Mutations in a nanobody against a YlxR domain-containing protein

The starting design is a 126-residue nanobody that sits with all three CDR loops against its target, a YlxR domain-containing protein from the Terrabacteria group. Every structure and binding outcome here is computed rather than measured.

Target: MPIQTNKRQRTCIACGATQQKGAFHRIVRTAEGAAAFDPTGRAAGRGAYVCAGACLAAAKKTRKLERALRCKVTDQDYERLAREIALVEAPGRNEE

Starting design: EVQLLESGGGEVQPGGSLRLSCAASGFTGIIVAMSWYRQAPGKQREWVSTINYRGLTRYAESVKGRFTISRDNAKNTLYLQMSSLRAEDTAVYYCAAYIAEGDLSNLDDLTWESYWGQGTLVTVKP

Structure prediction before any mutation:
């Protein structure tokens, strides 16, 4: 008897890992056509998923986020998203 | 306004245990990470531990195996269970939160802010 898959799974756009979507950071295309980090996981719009900041950096080299979201993603957008993800992953930097 | 209120500090003998709490209130948006920092007299503030919105935990090497961070999302409360305490753990412990503030329906308008509590003193007597 096959076991029904649980909740919907997602794939990291950089490394190809597949897990339930709560295991990833979600980046969404907003109504204004911009890429934004979605900490709720439920914001409306087309989404893309990455495991970690290193995966986002890898995706930048091949412009995979633009392909996944079907919108323009500038280098400044990649830098902003990388900073936001780094803050939620490893806030051990000695900041003010 | 955002408030972070620490509690649970006090005096303890070496080898003892304490549990710190930090209650977060007064924010809009979502808490994406919460951390403990500490500052001993005459020293720079140092990072102790973090738990993020996905539940991932990280620890400074000096506290691994002795301290456990946890979070009660329903109460927006951060905890630090400290055990096997040593004199070098004496410090004021600060709670910090990174919050993406604003209307979650408008992700373009969110601002990322850090907030700090006023600290709670932990003293490990020699």
């Amino acid at each position: 008897m096959p076991i029904q898959t649980n909740k919907r799974q997602r794939t990291c756009i950089a490394c190809g890992a597949t897990q339930q979507k709560g295991a990833f950071h979600r980046i969404v295309r907003t109504a204004e056509g911009a890429a934004a980090f979605d900490p709720t996981g439920r914001a409306a719009g087309r989404g893309a998923y990455v495991c970690a900041g290193a995966c986002l950096a890898a995706a930048k080299k091949t412009r995979k986020l633009e392909r996944a979201l079907r919108c323009k993603v500038t280098d400044q957008d990649y830098e902003r998203l990388a900073r936001e993800i780094a803050l939620v992953e490893a806030p051990g930097r000695n900041e003010e | 306004e955002v408030q972070l209120l620490e509690s649970g500090g006090g005096e303890v003998q070496p080898g003892g245990s304490l549990r710190l709490s930090c209650a977060a209130s007064g924010f809009t948006g979502i808490i994406v990470a919460m951390s403990w920092y500490r500052q001993a007299p005459g020293k720079q503030r140092e990072w102790v531990s973090t738990i993020n919105y996905r539940g991932l935990t990280r620890y400074a090497e000096s506290v691994k195996g002795r301290f456990t961070i946890s979070r009660d999302n329903a109460k927006n409360t951060l905890y630090l269970q400290m055990s096997s305490l040593r004199a070098e753990d004496t410090a004021v412990y600060y709670c910090a939160a990174y919050i993406a503030e604003g209307d979650l329906s408008n992700l373009d308008d969110l601002t990322w802010e850090s907030y700090w509590g006023q600290g709670t003193l932990v003293t490990v007597k020699p």

Numbering runs sequentially along each chain, with no antibody scheme applied. The binder's V32 (CDR1), Y53 (CDR2) and W112 (CDR3) gather on a hydrophobic patch formed by target F37, P39 and V88, while its Y98 rests on target L87. Hydrogen bonds link binder Y53 to target H25 and binder W112 to target E84, and CDR2 also bonds to the target's backbone through N52, R54 and R58.

1. R58T with L107K lowers predicted affinity relative to the starting design, which remains the running best. R58 in CDR2 originally bonds to the backbone of target E89, and L107 in CDR3 lies against target A36, D38 and A43. Threonine may lack the reach and lysine may suit the alanines poorly, but the variant cannot be placed reliably.

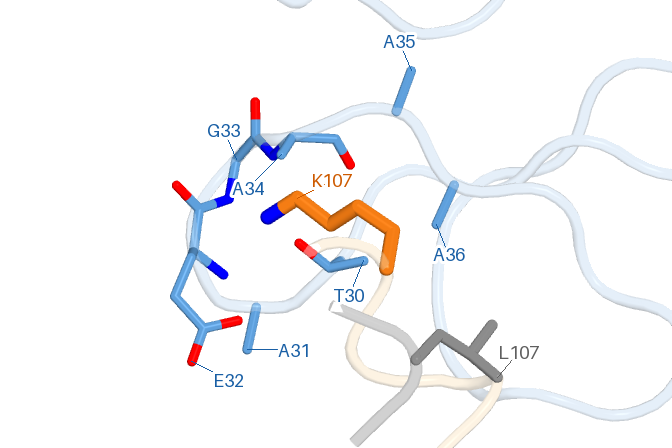
L107K overlaid on the earlier pose near target T30 to A36, with the old side chain gray, the new one orange and target residues blue. The close-ups each come from a single predicted structure, whose polar contacts are dashed; the text counts only contacts that most of the models share.

2. The V32I, W112L variant is predicted to underperform the running best. Its pose is uncertain, but leucine cannot reproduce the indole's hydrogen bond to target E84 and probably covers less of target F37 and V88. The larger side chain at binder position 32 may also contribute.

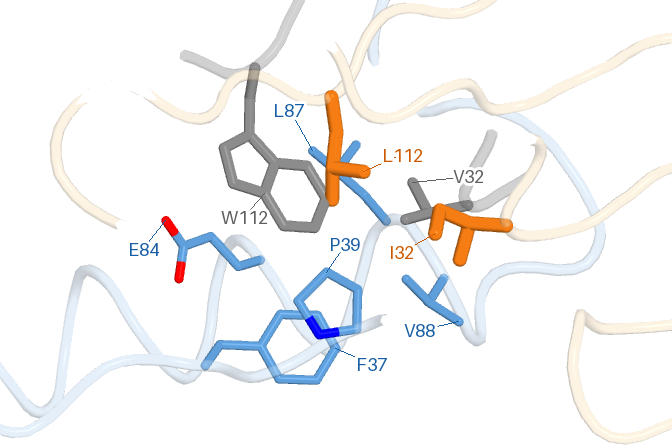
W112L and V32I with target F37, P39, E84, L87 and V88.

3. With V32I and L56I, the modelled interaction suffers. In the running best, V32 nestles against target P39 and V88, whereas L56 in CDR2 only grazes target E89. That makes crowding at position 32 plausible, though there is no dependable structure to show it.

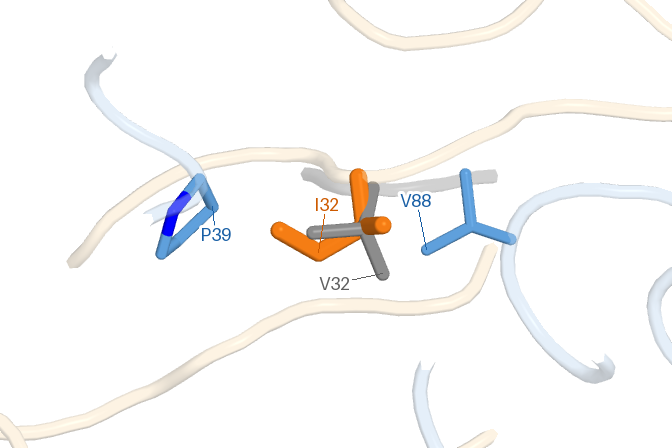
V32I beside target P39 and V88.

4. Following V32I and Y98F, computed affinity decreases, again without a trustworthy pose. Y98F removes just the hydroxyl from the CDR3 ring that meets target L87. Suspicion falls on V32I, common to three losing variants, but it has not been tested alone.

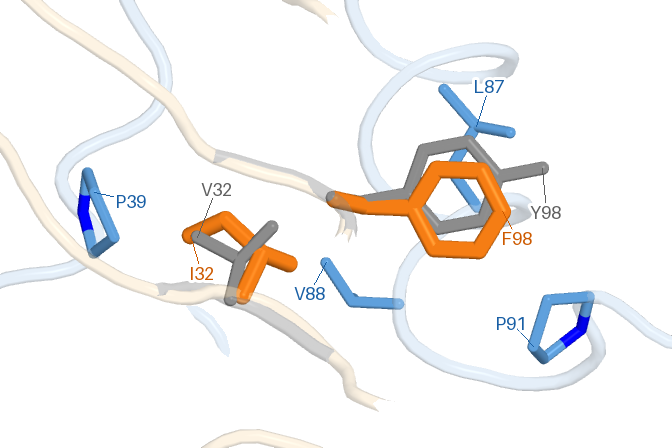
V32I and Y98F overlaid on the earlier pose, with target P39, L87, V88 and P91.

5. As for A33Q with Y98L, the binder is expected to bind far better, and both mutations enter the running best. Where alanine in CDR1 scarcely reaches target L87 and V88, glutamine hydrogen-bonds to their backbone, and leucine preserves the tyrosine's contact with target L87. The smaller residue may make room for the longer one, so the credit belongs to the pair. Elsewhere, binder I30 picks up target T40, while binder R54 leaves target A23 and H25.

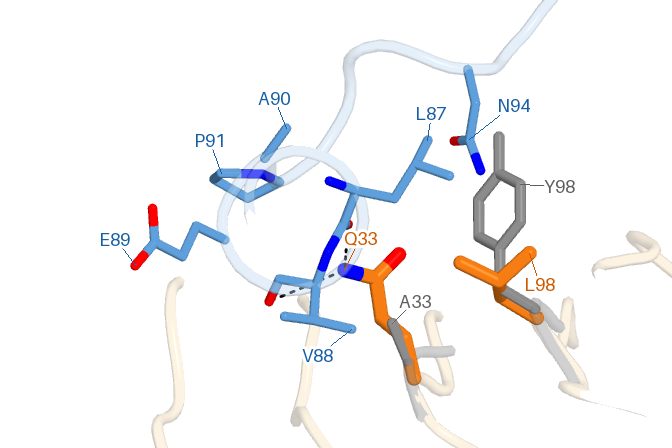
A33Q and Y98L with target L87 to P91 and N94.

6. R58K with W112F is predicted to weaken binding. Lysine only brushes target P91, on which the arginine now rests. Phenylalanine retains target F37, E84 and L87 but misses V88. Binder V32 also loses target P39 as binder L110 gains it, so thinner packing in several places may explain the decline.

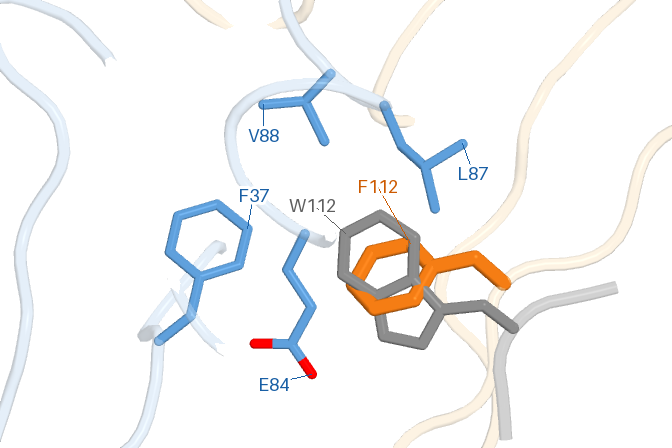
W112F with target F37, E84, L87 and V88.

7. Combining I30Y, T50S, N52V and Y53S gives much lower predicted affinity than the running best. No reliable pose emerges. Serine presumably cannot replace Y53, whose ring spans target H25, F37, P39 and V88, and valine lacks the amide with which N52 can bond to the backbone of target V88. The other mutations alter residues that touch target P39, T40 and P91.

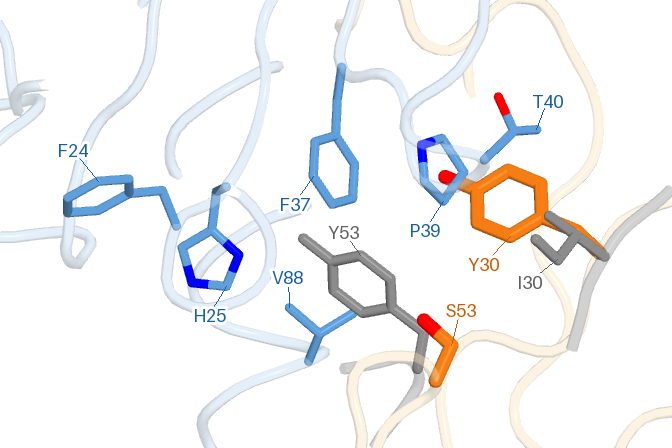
Y53S and I30Y overlaid on the earlier pose, with target H25, F37, P39, T40 and V88.

8. The T50G, N52V, L98V, W112K variant falls far short of the running best in modelled binding. Its placement is unresolved, but lysine would bring a charge to target F37, L87 and V88, a cost that nearby E84 may not repay. Glycine and valine also shorten the side chains facing target P91 and L87, and the binder again gives up its N52 amide.

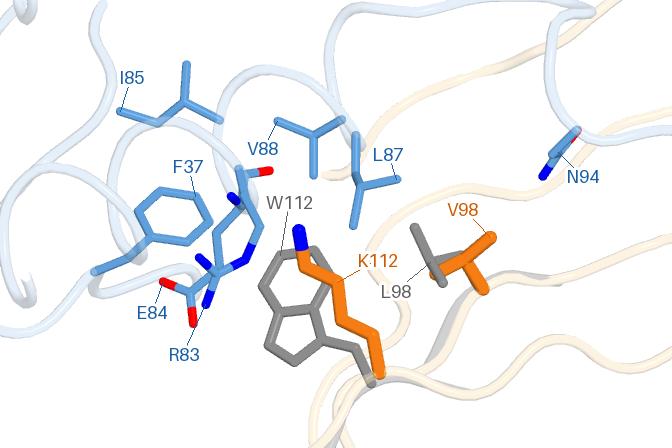
W112K and L98V overlaid on the earlier pose, with target F37, E84, L87 and V88.

9. With Q33F and Y53H, the computed interaction suffers badly. Phenylalanine cannot make the glutamine's hydrogen bonds to the backbone of target L87 and V88, and histidine offers target F37 and P39 a smaller, more polar ring. Either could matter, and the pose is too uncertain to say which.

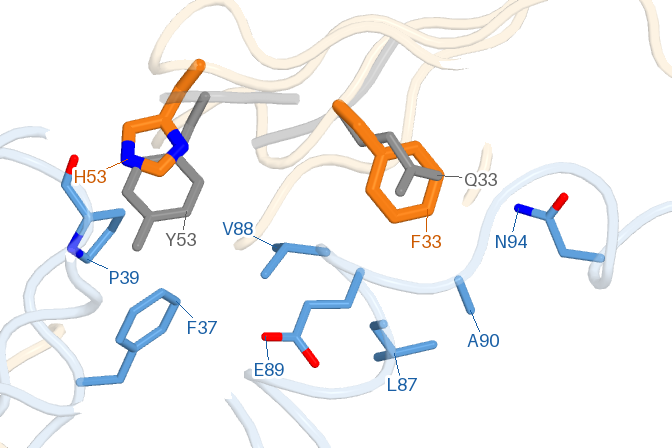
Y53H and Q33F overlaid on the earlier pose, with target F37, P39, L87 and V88.

10. After V32L and R58V, predicted affinity drops below that of the running best. The binder shifts, so position 58 trades target P91 for R83 and L87. Position 32 comes off target P39 and V88 and merely skims T40, which binder I30 loses. The new contacts apparently fail to compensate for a loosened CDR1.

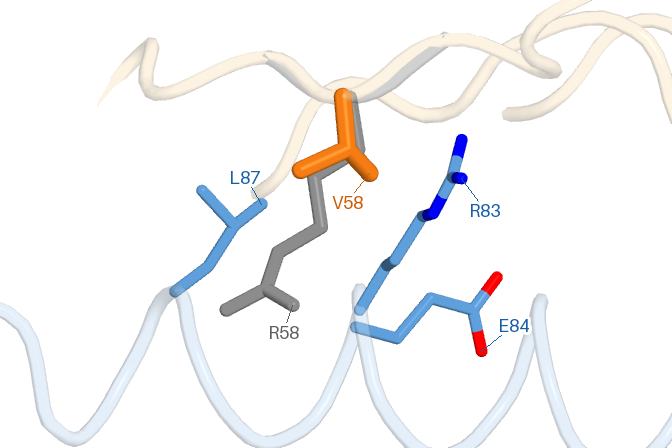
R58V with target R83, E84 and L87, the earlier binder overlaid on the new pose.

11. With R54K and W112M, the binder ends up with far worse predicted binding and no well-defined pose. In the running best, R54 bonds to the backbone of target G22 and W112 covers target F37, E84, L87 and V88. Preserving charge and hydrophobicity seems insufficient, perhaps because the flat guanidinium or the broad indole matters.

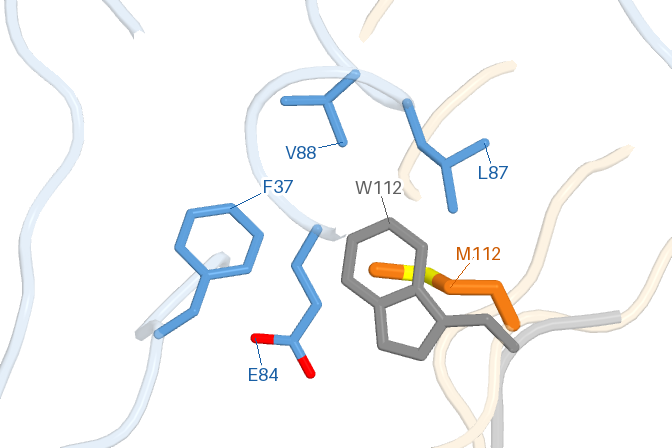
W112M with target F37, E84, L87 and V88.

12. I30S with W112F is predicted to weaken binding greatly. Serine removes most of the hydrocarbon that I30 lays against target P39 and T40, while phenylalanine shrinks the CDR3 aromatic. Trimming both loops may undermine their shared grip, though the variant's contacts cannot be assigned with confidence.

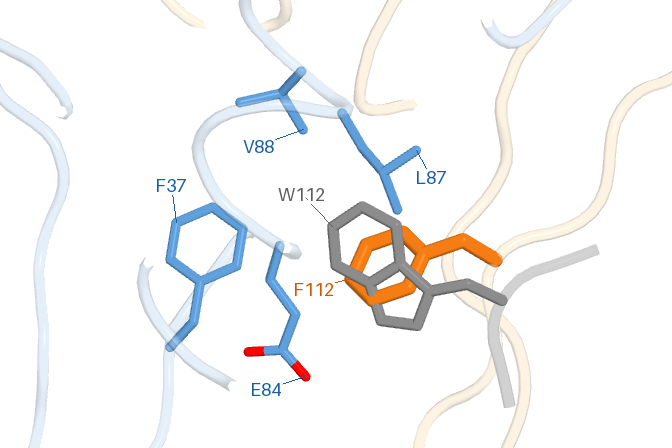
W112F beside target F37, E84, L87 and V88.

13. T50W with D108I gives higher computed affinity, and this variant becomes the running best. Threonine in CDR2 touches only target P91, whereas tryptophan lies along V88, E89, A90 and P91. In CDR3, isoleucine settles on target A36, which the aspartate hardly reaches, and binder L107 joins it there. Added nonpolar packing at either site could account for the gain.

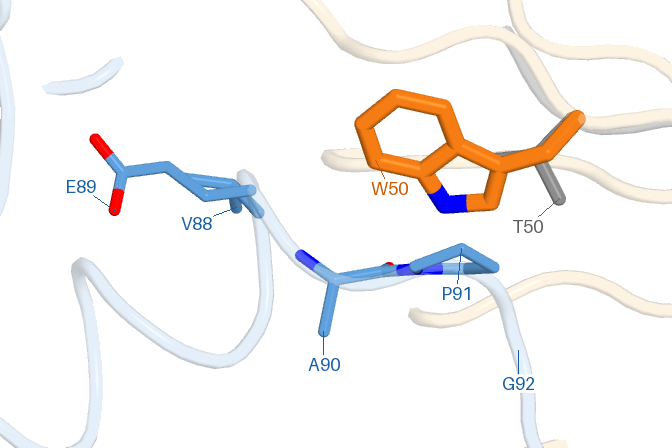
T50W with target V88 to G92.

14. The Q33S, W50Y, R54Q, L104W variant is predicted to underperform the running best by a wide margin. Serine loses the glutamine's by now slight contact with target L87 and A90, and tyrosine gives up target E89 and A90. Yet Y50 and Q54 bond to the target backbone at V88 and F24, respectively, and W104 adds target P39, so the contacts do not readily explain so large a loss.

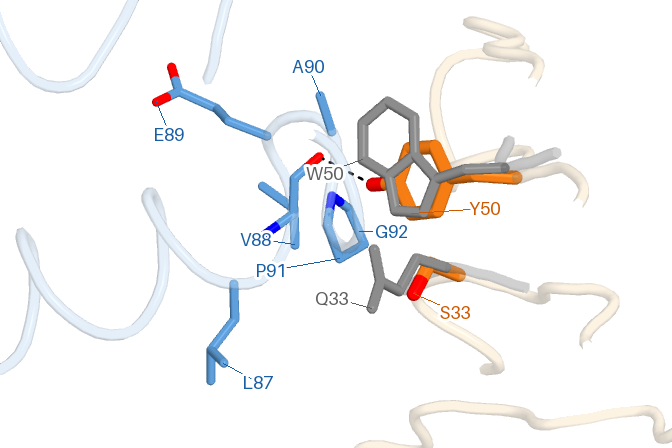
W50Y and Q33S with target L87 to G92.

15. With V32L and W112F, the modelled interaction is essentially unaffected, and the running best stands. Leucine keeps the valine's contacts with target P39 and V88, while phenylalanine holds target F37, E84 and L87 but loses V88. Both mutations appear in earlier losing variants, so those losses may reflect their partners or a background lacking W50 and I108.

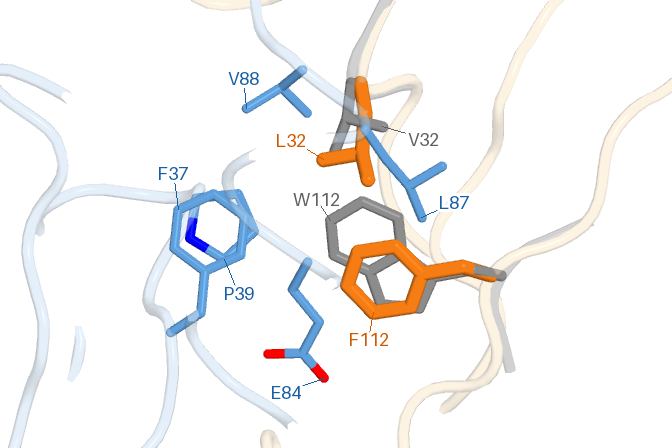
W112F and V32L with target F37, P39, E84, L87 and V88.

16. Following N52L and I108L, predicted affinity decreases sharply. L108 still meets target A36, but L52 exchanges a hydrogen bond to the backbone of target V88 for simple packing. The pose moves: binder W50 loses target V88 and A90, and binder Y53 its bond to target H25, although binder L98 gains target V88. The missing amide looks the likelier cause.

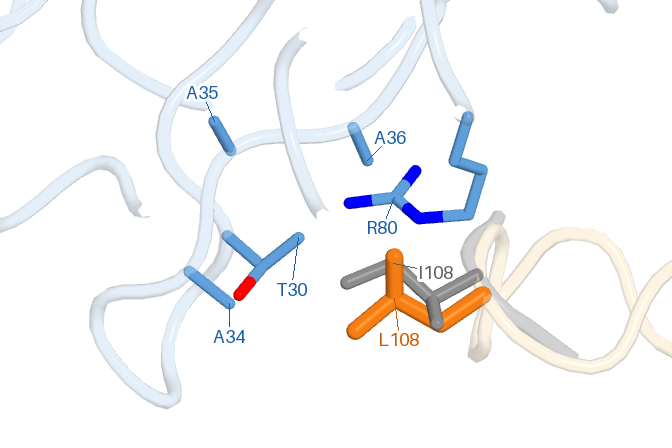
I108L with target T30, A34, A35, A36 and R80.

17. As for W50T, R54H, L104S and I108P, the binder is expected to bind better, and all four pass into the running best. Histidine keeps target G22, adds T40 and bonds to the backbone of P39, while proline touches target T30 as well as A36. T50 and S104 make little or no contact. In the shifted pose, binder Q33 bonds to the backbone of target V88, and binder N52 to that of target G22. These gains apparently outweigh the losses, which include binder V32 leaving target V88 and binder Y53 leaving target H25 and F37.

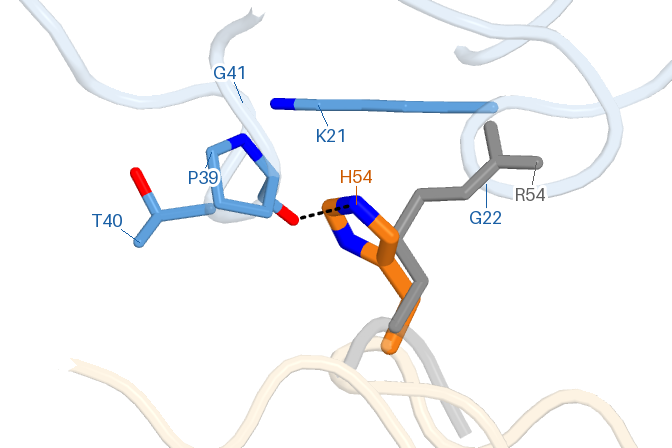
R54H with target G22, P39 and T40, the earlier binder overlaid on the new pose.

18. Y53L with H54G is predicted to weaken binding severely. Leucine still reaches target T40, but glycine keeps none of the histidine's contacts. Binder N52 also loses its bond to target G22, and binder L56 comes away from target A23. A more flexible CDR2 with less to hold it in place is a reasonable interpretation.

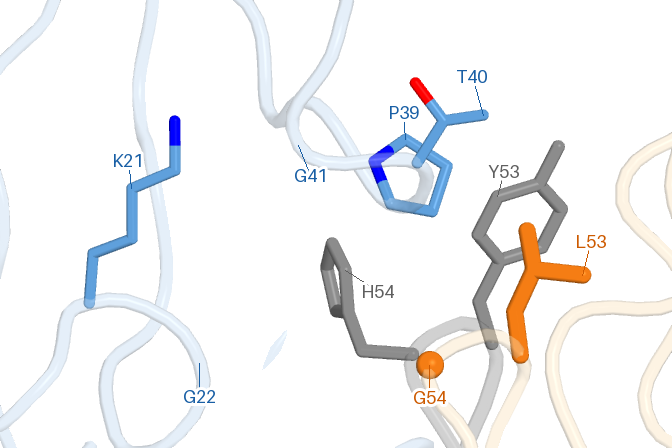
H54G and Y53L with target K21, G22, P39, T40 and G41.

The best design overall comes from trial 17 and is predicted to bind far better than the start, with a confidently modelled interface. It carries A33Q, R54H, Y98L, L104S and D108P, position 50 having returned to threonine.

Final design: EVQLLESGGGEVQPGGSLRLSCAASGFTGIIVQMSWYRQAPGKQREWVSTINYHGLTRYAESVKGRFTISRDNAKNTLYLQMSSLRAEDTAVYYCAALIAEGDSSNLPDLTWESYWGQGTLVTVKP

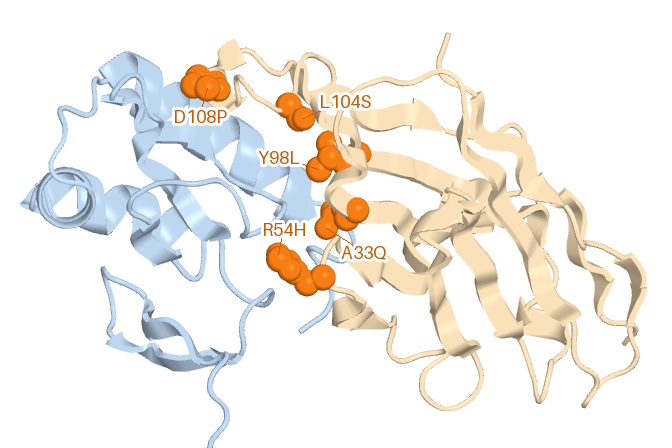
The final complex, with the target pale blue, the binder pale orange and side chains that differ from the start as orange spheres.

Against this target, the predictions favor hydrophobic cover for its F37, P39, L87 and V88, bordered by hydrogen bonds to its exposed backbone. The binder supplies that cover with a large aromatic at 112, preferably tryptophan, and the aliphatic I30, V32 and L98. Its polar Q33, N52 and H54 bond to the target backbone at V88, G22 and P39, respectively, and its long R58 to that of target P91. Near target A36, the favored binder residues are nonpolar: leucine at 107 and proline or isoleucine at 108. Bulk at binder position 50 appears optional, depending on the pose.

Because the mutations come in groups, the cautions are inferences. The predictions disfavor variants that put hydrophobic residues in place of the binder's Q33 or N52, remove the aromatic at 112, shrink I30, Y53 or H54, replace R58, or carry isoleucine at 32 or lysine at 107.